# Reading the interface of a minibinder for an SMI1/KNR4 protein

The starting design is a 79-residue minibinder that lays its first helix across the target, with support from its third. The target is an SMI1/KNR4 family (SUKH-1) protein from Chitinophagaceae, or possibly one domain of it.

Target sequence: MKSYLEKLAKNFTPSIPATHDGIAEAERHFNISFPTDYKEFLLFTNGLEGEVDDGYLVLWSAKELIELNTTYHVTEFIEQIIIFGSDGAEEAFAFDISGTQPSIVKLPFIGMGYIPNEKLADTFEAFLLQKI

Starting binder: MSEEESEKRRRRILIKYFNLMIDNLIKHLDDPGNQEYKEKYDQAFEELLGEGFKVDEFKEEFEEVAELVLAIKEAEKNQ

This is the structural model for those sequences.
Amino acid sequence: MKSYLEKLAKNFTPSIPATHDGIAEAERHFNISFPTDYKEFLLFTNGLEGEVDDGYLVLWSAKELIELNTTYHVTEFIEQIIIFGSDGAEEAFAFDISGTQPSIVKLPFIGMGYIPNEKLADTFEAFLLQKI
Amino acid sequence: MSEEESEKRRRRILIKYFNLMIDNLIKHLDDPGNQEYKEKYDQAFEELLGEGFKVDEFKEEFEEVAELVLAIKEAEKNQ
């Protein structure tokens, strides 16, 4: 088990893992290949939610990934962004897929596309370690 | 459905319609001769009210939308 997932398990009880088919469906929906570390996370726990040292963390399940990016109409407001979670309040966490490798950004739910994104990390693992 | 899940769903509806309102209000201010943007703004607002959101209960959120639009327009002037 990867070391960052071991640290995660100390802070959170894992839920039912995502299936490979569920992740593949999300990849097909967005027409991309998700980063390996993010897929490993979903296969360990299909999302999570709870308190962290510096606030609150919500990470969506593979099914919620499809449903909520659709519900928020993300592609109508901002290109090359896939939201995967939030701070439980005003801020979304997302993959920025504009480069050769997805990076992690923060953006507001209200005003998306008009307020500049803030880069948080180069990888999902690095982002997660910052939060836990 | 739990109360927590109901609150999450209502928050998502609010975000959706506020973003539609923001987008169309900005476009209206950029192109006042095109009535389509004002009509879409009004429709999004009416649909939000139809979901049971009352202006008095969400006054701060509606004021934040107006303030955000003004801030965005001011930033565009400074380019």
């Amino acid at each position: 088990m990867k070391s960052y997932l071991e640290k995660l398990a100390k802070n959170f009880t894992p839920s039912i893992p995502a299936t490979h088919d569920g992740i593949a469906e999300a990849e097909r929906h967005f027409n991309i290949s998700f980063p390996t570390d993010y897929k490993e996370f979903l296969l360990f726990t299909n999302g999570l939610e709870g308190e962290v040292d510096d606030g609150y963390l919500v990470l969506w399940s593979a099914k919620e990934l499809i449903e909520l990016n659709t519900t928020y109409h993300v592609t109508e407001f901002i290109e090359q962004i896939i939201i995967f979670g939030s701070d439980g309040a005003e801020e979304a966490f997302a993959f920025d897929i504009s480069g050769t490798q997805p990076s992690i950004v923060k953006l507001p739910f209200i005003g998306m596309g008009y307020i500049p994104n803030e880069k948080l990390a180069d990888t999902f693992e690095a982002f997660l370690l910052q939060k836990i | 459905m739990s109360e927590e899940e109901s609150e999450k769903r209502r928050r998502r509806i609010l975000i959706k319609y506020f973003n539609l309102m923001i987008d169309n209000l900005i476009k209206h201010l950029d192109d006042p001769g095109n009535q389509e943007y004002k009509e879409k703004y009004d429709q999004a607002f009416e649909e939000l009210l139809g979901e049971g959101f009352k202006v008095d209960e969400f006054k701060e959120e509606f004021e934040e939308v107006a303030e955000l639009v003004l801030a965005i327009k001011e930033a565009e002037k400074n380019q």

Along helix 1, the binder's Lys8 forms a salt bridge with target Glu49, while its Arg12, Ile15, Lys16 and Leu20 line a patch that includes target Tyr72, His73, Phe77 and Ile110. Binder Asn19 hydrogen-bonds to the backbone of target Phe109 and Gly111, and binder Asp23 to target Tyr114. From helix 3, the binder's Leu68 and Ile72 reach the loop holding target Ile110, Tyr114 and Ile115.

All structures and outcomes here are model predictions, untested by experiment. Each variant edits the running best, initially the starting design, and is compared with it.

## R12Y and D23P

Is this variant predicted to outperform the starting design?

Result: No, it is predicted to bind far more weakly. Binder Tyr12 trades target Leu68 for Thr71, and Pro23 loses the hydrogen bond to target Tyr114. Proline also disrupts helices, which may explain why other contacts fall away, including the Lys8 salt bridge.

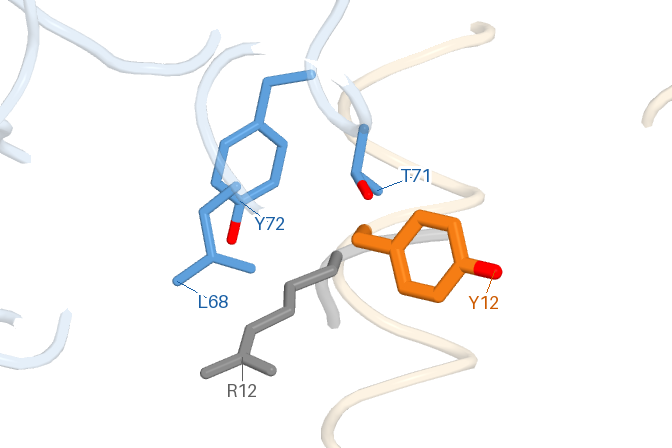
R12Y beside target Leu68, Thr71 and Tyr72, with the old side chain gray, the new one orange and target residues blue. Here and below, any dashes link polar atoms that lie close in one sampled model; the text counts only contacts that most of the models share.

## E4L and L20F

Could E4L with L20F boost affinity?

Result: Yes, predicted binding improves, and this becomes the running best. E4L removes a negative charge near target Glu49. Binder Leu20 touched only Phe77 on the target, whereas the broader Phe20 also covers His73 and Glu76. Less repulsion and fuller packing could both contribute.

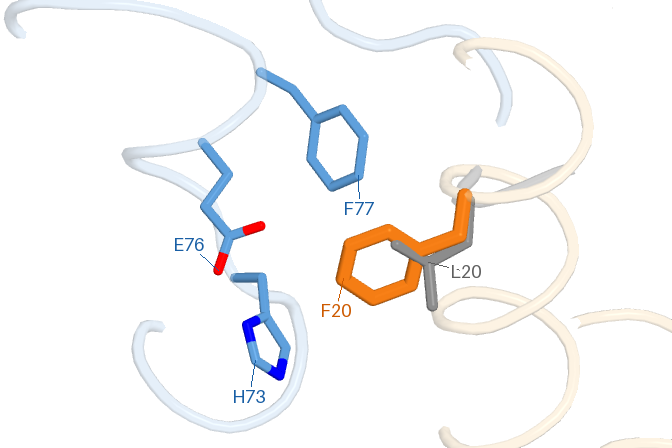
L20F with target His73, Glu76 and Phe77.

## R12K and D23N

Are these edits predicted to strengthen or weaken binding?

Result: They are predicted to weaken it greatly. Binder Lys12 leaves target Leu68 and only grazes Tyr72. Binder Asn23 still hydrogen-bonds to target Tyr114, but loses its charge and its packing against that ring. Even conservative edits can apparently loosen the fit.

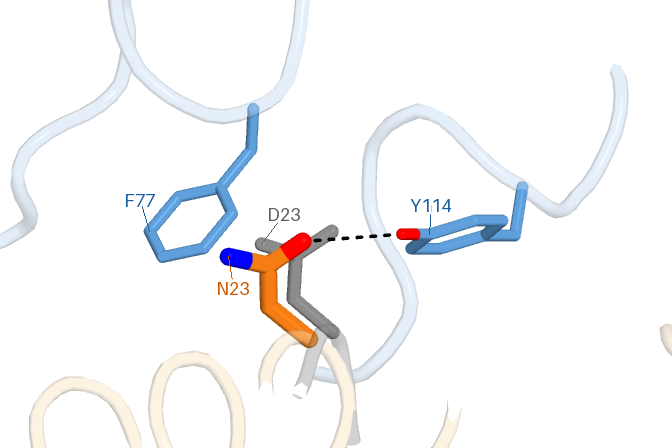
D23N with target Phe77 and Tyr114.

## N19Y and I22V

Does this variant enhance binding?

Result: No, predicted binding drops sharply. The binder adopts a different pose, with Tyr19 making no lasting contact and Val22 off target Tyr114. A bulky ring probably cannot fit where asparagine's small amide meets the target backbone.

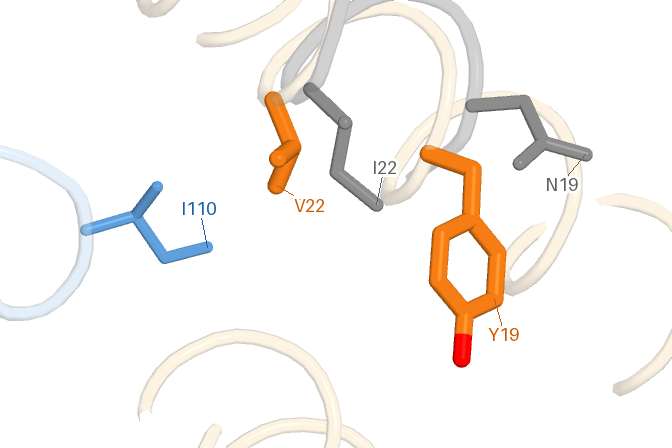
N19Y and I22V near target Ile110, with the old binder laid onto the new pose.

## I15W and I72T

Does this pair beat the running best?

Result: No, it falls far behind in predicted binding. Binder Trp15 keeps isoleucine's partners and adds target Glu90, while Thr72 moves from target Tyr114 to Pro116. Helix 3 contacts rearrange, bringing binder Glu61 near the like-charged target Glu90. Crowding at position 15 or lost hydrophobic packing at 72 could be responsible.

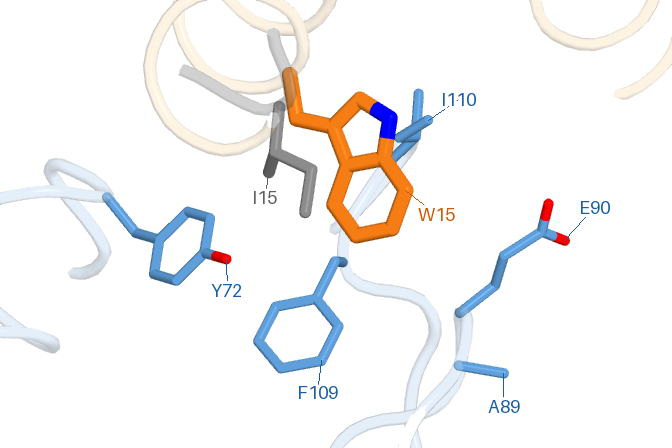
I15W among target Tyr72, Ala89, Glu90, Phe109 and Ile110.

## K8H, F18L, N19Q and D23R

Could these four edits raise affinity?

Result: No, the predicted loss is large, and the pose shifts. Binder Leu18 settles on target Ile110, but His8 gives up the salt bridge and Gln19 loses the bond to target Gly111. Binder Arg23 abandons target Tyr114 for His73 and Glu76. The new contacts seem a poor trade for the original polar anchors.

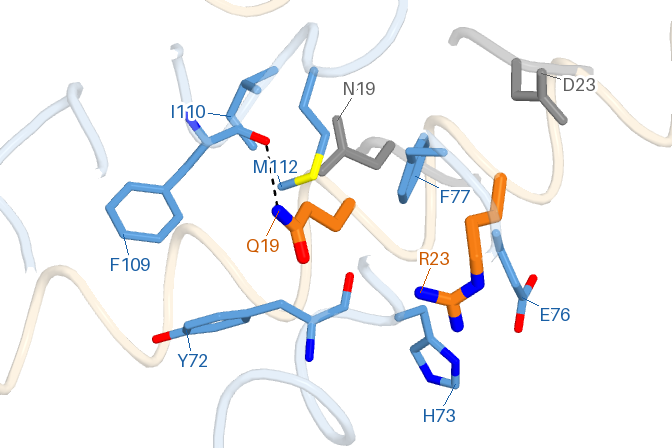
N19Q and D23R with target Tyr72, His73, Glu76, Phe77 and Phe109.

## V69I and K73R

Do these helix 3 edits strengthen or weaken predicted binding?

Result: They strengthen it, making this the running best. Binder Val69 had no stable contact, but the larger Ile69 reaches target Tyr114 and Ile115. Binder Arg73 only brushes that tyrosine. The binder's Val65 and Ile72 find new partners while its Leu68 pulls back, suggesting that helix 3 sits better against the loop.

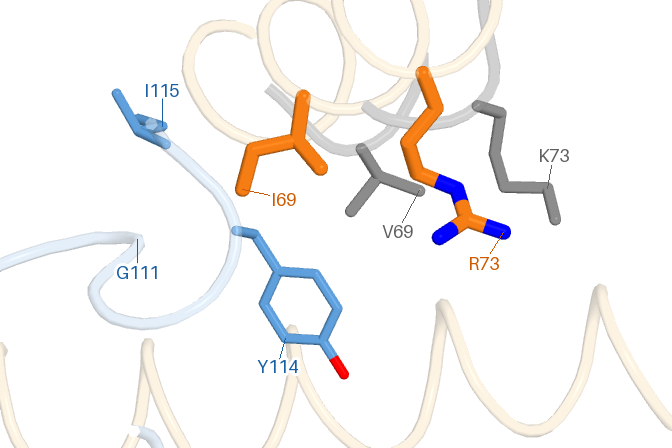
V69I and K73R near target Gly111, Tyr114 and Ile115, with the old binder laid onto the new pose.

## K16M and F20M

Do two methionines enhance binding?

Result: No, predicted binding is about the same, so the running best stays. Binder Met16 adds target Tyr72 to its His73 contact, while Met20 retains only target Phe77. The gain and loss may cancel.

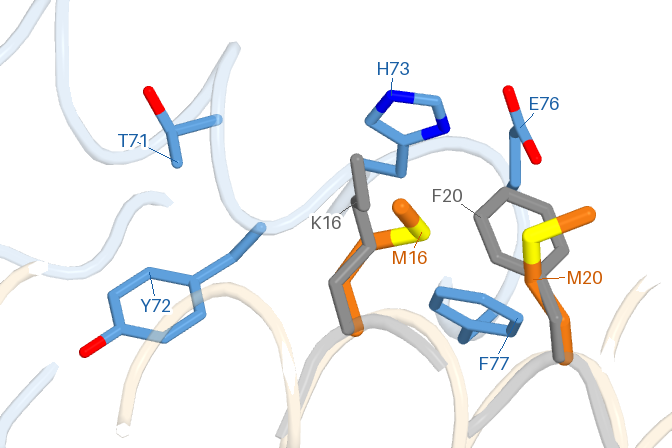
K16M and F20M with target Thr71, Tyr72, His73, Glu76 and Phe77.

## I22L and K27M

Does this variant outperform the running best?

Result: No, it is predicted to bind more weakly. Binder Leu22 slips off target Tyr114, and Met27 loses lysine's faint contact with the same ring. Leucine is as large as isoleucine but branches differently, so shape may matter here.

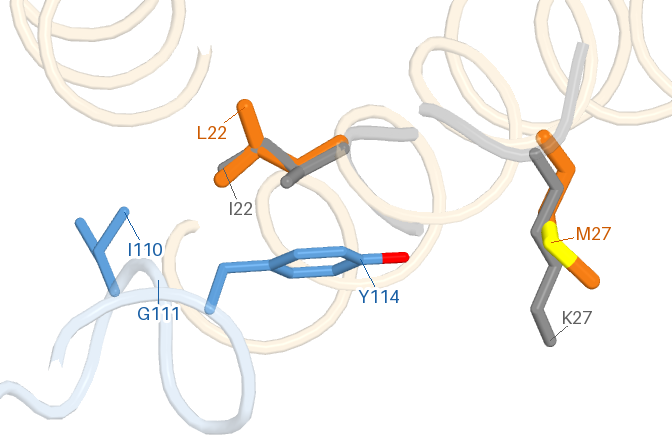
I22L and K27M near target Ile110, Gly111 and Tyr114.

## I22V and I69V

Could two valines boost affinity?

Result: No, they likely reduce it. Both still touch target Tyr114, and binder Val69 keeps target Ile115. The retained contacts do not explain the drop, though smaller side chains may fill the space less snugly.

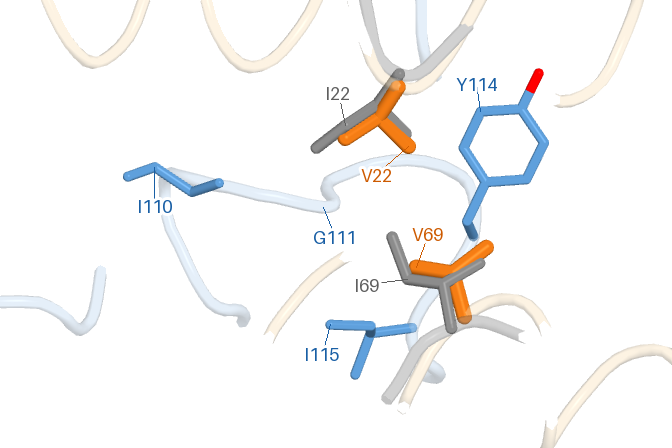
I69V and I22V with target Ile110, Gly111, Tyr114 and Ile115.

## L68E and I69V

Is this pair predicted to strengthen or weaken binding?

Result: Neither, and the running best stands. Binder Glu68 rests on target Ile115, which leucine only skimmed, and Val69 keeps its partners. Since I69V appears here too, I22V is the likelier cause of the previous loss, unless L68E is compensating.

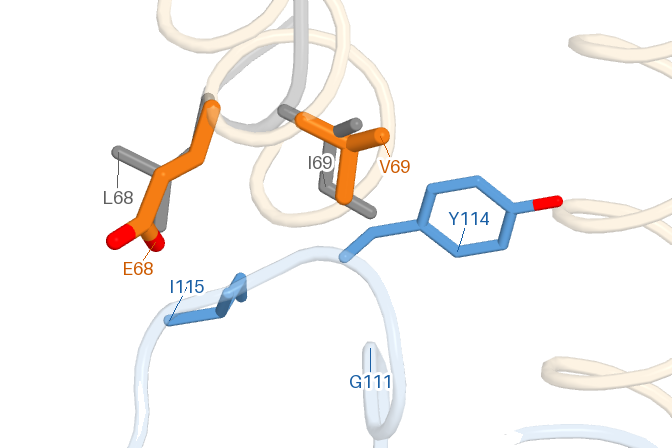
I69V and L68E with target Gly111, Tyr114 and Ile115.

## F18Y and D23L

Does this variant enhance binding?

Result: No, predicted binding declines. Binder Tyr18 stays on target Ile110, but Leu23 cannot hydrogen-bond to target Tyr114 and lies against the target's Glu76 and Phe77. Binder Asn19 swaps its backbone bond from target Gly111 to Tyr72. A new salt bridge from binder Arg12 to target Glu64 apparently fails to compensate.

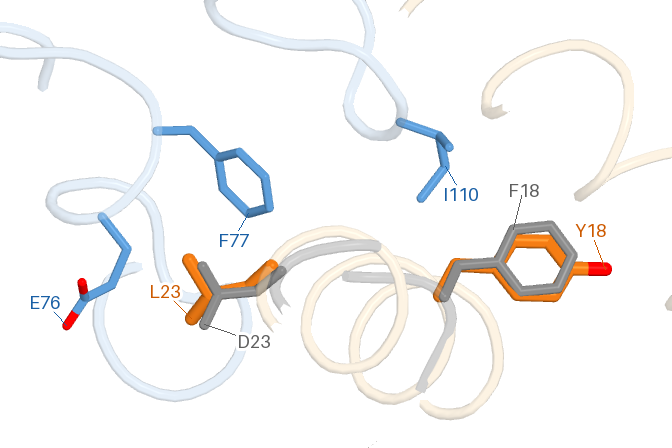
D23L and F18Y with target Glu76, Phe77 and Ile110, with the old binder laid onto the new pose.

## N19H and F20I

Does this pair do better than the running best?

Result: No, it is predicted to do far worse. Binder His19 packs more widely but loses the bond to target Gly111, and Ile20 hardly reaches target Phe77. Extra packing seems no substitute for the original amide and ring.

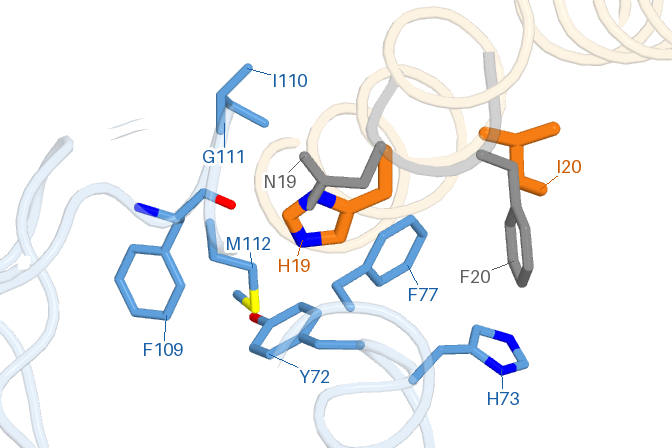
N19H and F20I with target Tyr72, His73, Phe77, Phe109, Gly111 and Met112.

## F18L, A66V, L68E and E76K

Could these edits boost affinity?

Result: Yes, predicted binding improves, and all four enter the running best. Binder Leu18 keeps target Ile110, now joined by binder Glu61, and Glu68 rests on target Ile115. The binder's Val66 and Lys76 make no lasting target contact. These small changes do not reveal which edit helps.

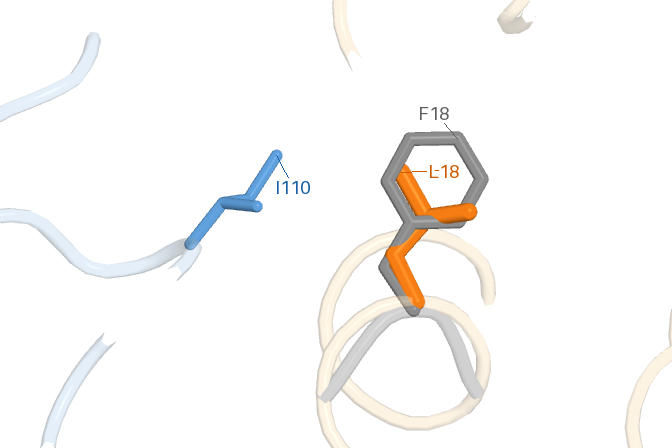
F18L beside target Ile110.

## K8Y and K27R

Do these edits strengthen or weaken predicted binding?

Result: They weaken it. Binder Tyr8 replaces the salt bridge to target Glu49 with a hydrogen bond, while Arg27, like lysine, only grazes target Tyr114. Lost charge pairing is a plausible cause.

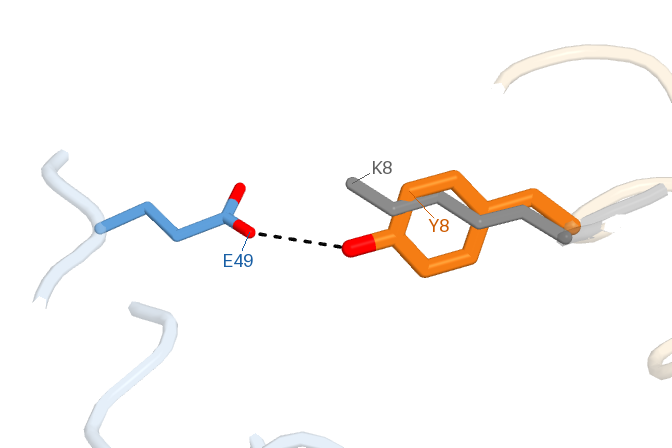
K8Y beside target Glu49.

## R11K, R12Y, K27R and E68V

Does this variant enhance binding?

Result: No, predicted binding falls steeply. Binder Lys11 gains a backbone bond to target Ala89, Tyr12 adds target Thr71, and Arg27 and Val68 keep their predecessors' contacts. None of this explains the loss, although both variants carrying R12Y fare very poorly.

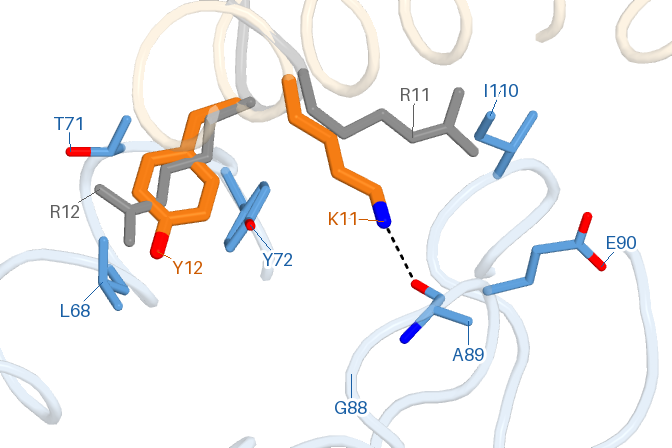
R12Y and R11K with target Leu68, Thr71, Tyr72, Ala89, Glu90 and Ile110.

## L18R and I69F

Does this pair outperform the running best?

Result: No, it is predicted to bind much more weakly. Binder Arg18 places a charge against the hydrophobic target Ile110, which binder Glu61 no longer touches. Binder Phe69 keeps target Tyr114 but loses Ile115. Either the charge or the rigid ring could suit this loop badly.

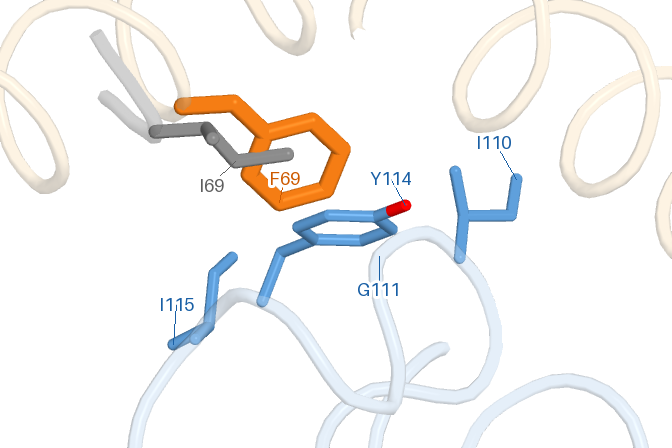
I69F with target Ile110, Gly111, Tyr114 and Ile115.

## R12K, F20R, A71E and I72F

Could this combination raise affinity?

Result: No, binding likely stays level, and the running best is kept. Binder Arg20 packs on target Phe77 and forms a salt bridge with target Glu76, while the Lys8 bridge disappears. Binder Phe72 adds target Pro116, and Glu71 stays clear of the target. Binder Lys12 packs well here, casting suspicion on D23N in the earlier pairing.

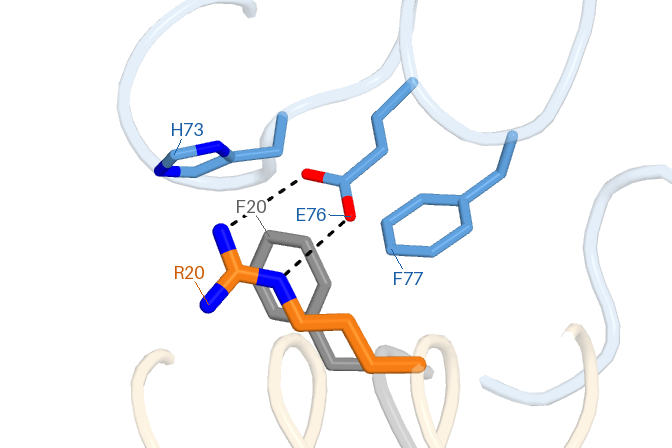
F20R with target His73, Glu76 and Phe77.

## N19Y and F20N

Is this variant predicted to strengthen or weaken binding?

Result: It is predicted to weaken it severely. Binder Tyr19 bonds to the backbone of target Met112 instead of Phe109 and Gly111, and the small, polar Asn20 loses contact. The binder's Ile15, Lys16 and Ile22 also lose partners, suggesting that helix 1 is unsettled.

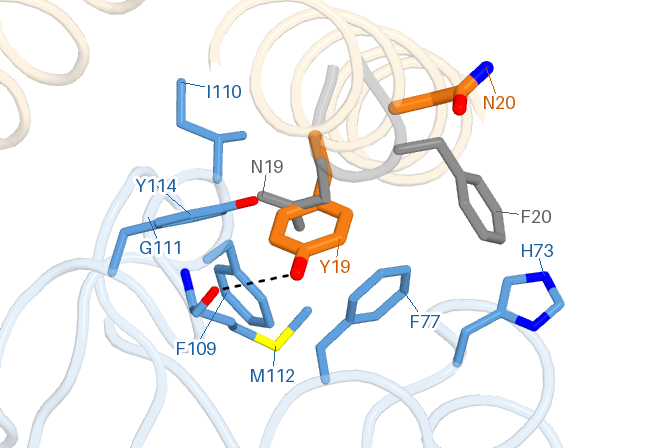
N19Y and F20N with target His73, Phe77, Phe109, Gly111 and Met112.

## The overall best design

The best design carries E4L, F18L, L20F, A66V, L68E, V69I, K73R and E76K. It is predicted to bind far better than the start, with a confidently modelled interface.

Final binder: MSELESEKRRRRILIKYLNFMIDNLIKHLDDPGNQEYKEKYDQAFEELLGEGFKVDEFKEEFEEVVEEILAIREAKKNQ

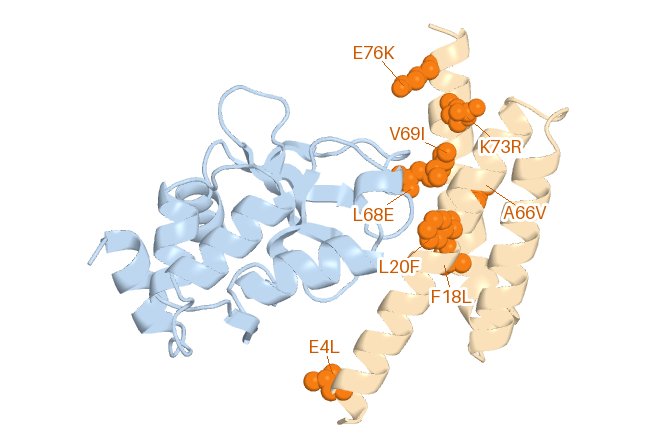
The final complex, with the target pale blue, the binder pale orange and side chains that differ from the start as orange spheres.

## What this target wants from a binder

Because every variant combines edits, preferences at single positions are inferences. The predictions most consistently favor binder Asn19, whose compact amide meets the backbone of target Phe109 and Gly111, and binder Asp23, which bonds to target Tyr114. Every variant replacing either loses ground.

Around them, the predictions favor hydrophobic packing: binder Ile15 and Leu18 on target Ile110, Ile22 on target Tyr114, and Ile69 on target Tyr114 and Ile115, with valine tolerated at 69 in one pairing. Binder position 20 suits a side chain that reaches target Phe77, with phenylalanine in the best design and methionine or arginine appearing in variants that hold level. At the edge, arginine or perhaps lysine suits binder position 12, and a positive charge at 8 with no acid at 4 complements target Glu49.

The predictions argue against proline within helix 1, larger side chains at binder position 19, smaller or reshaped ones at 22, and short ones at 20. They also cast doubt on Tyr12, Trp15, Arg18 and Phe69 in the binder, since added bulk or charge there repeatedly accompanies weaker modelled binding.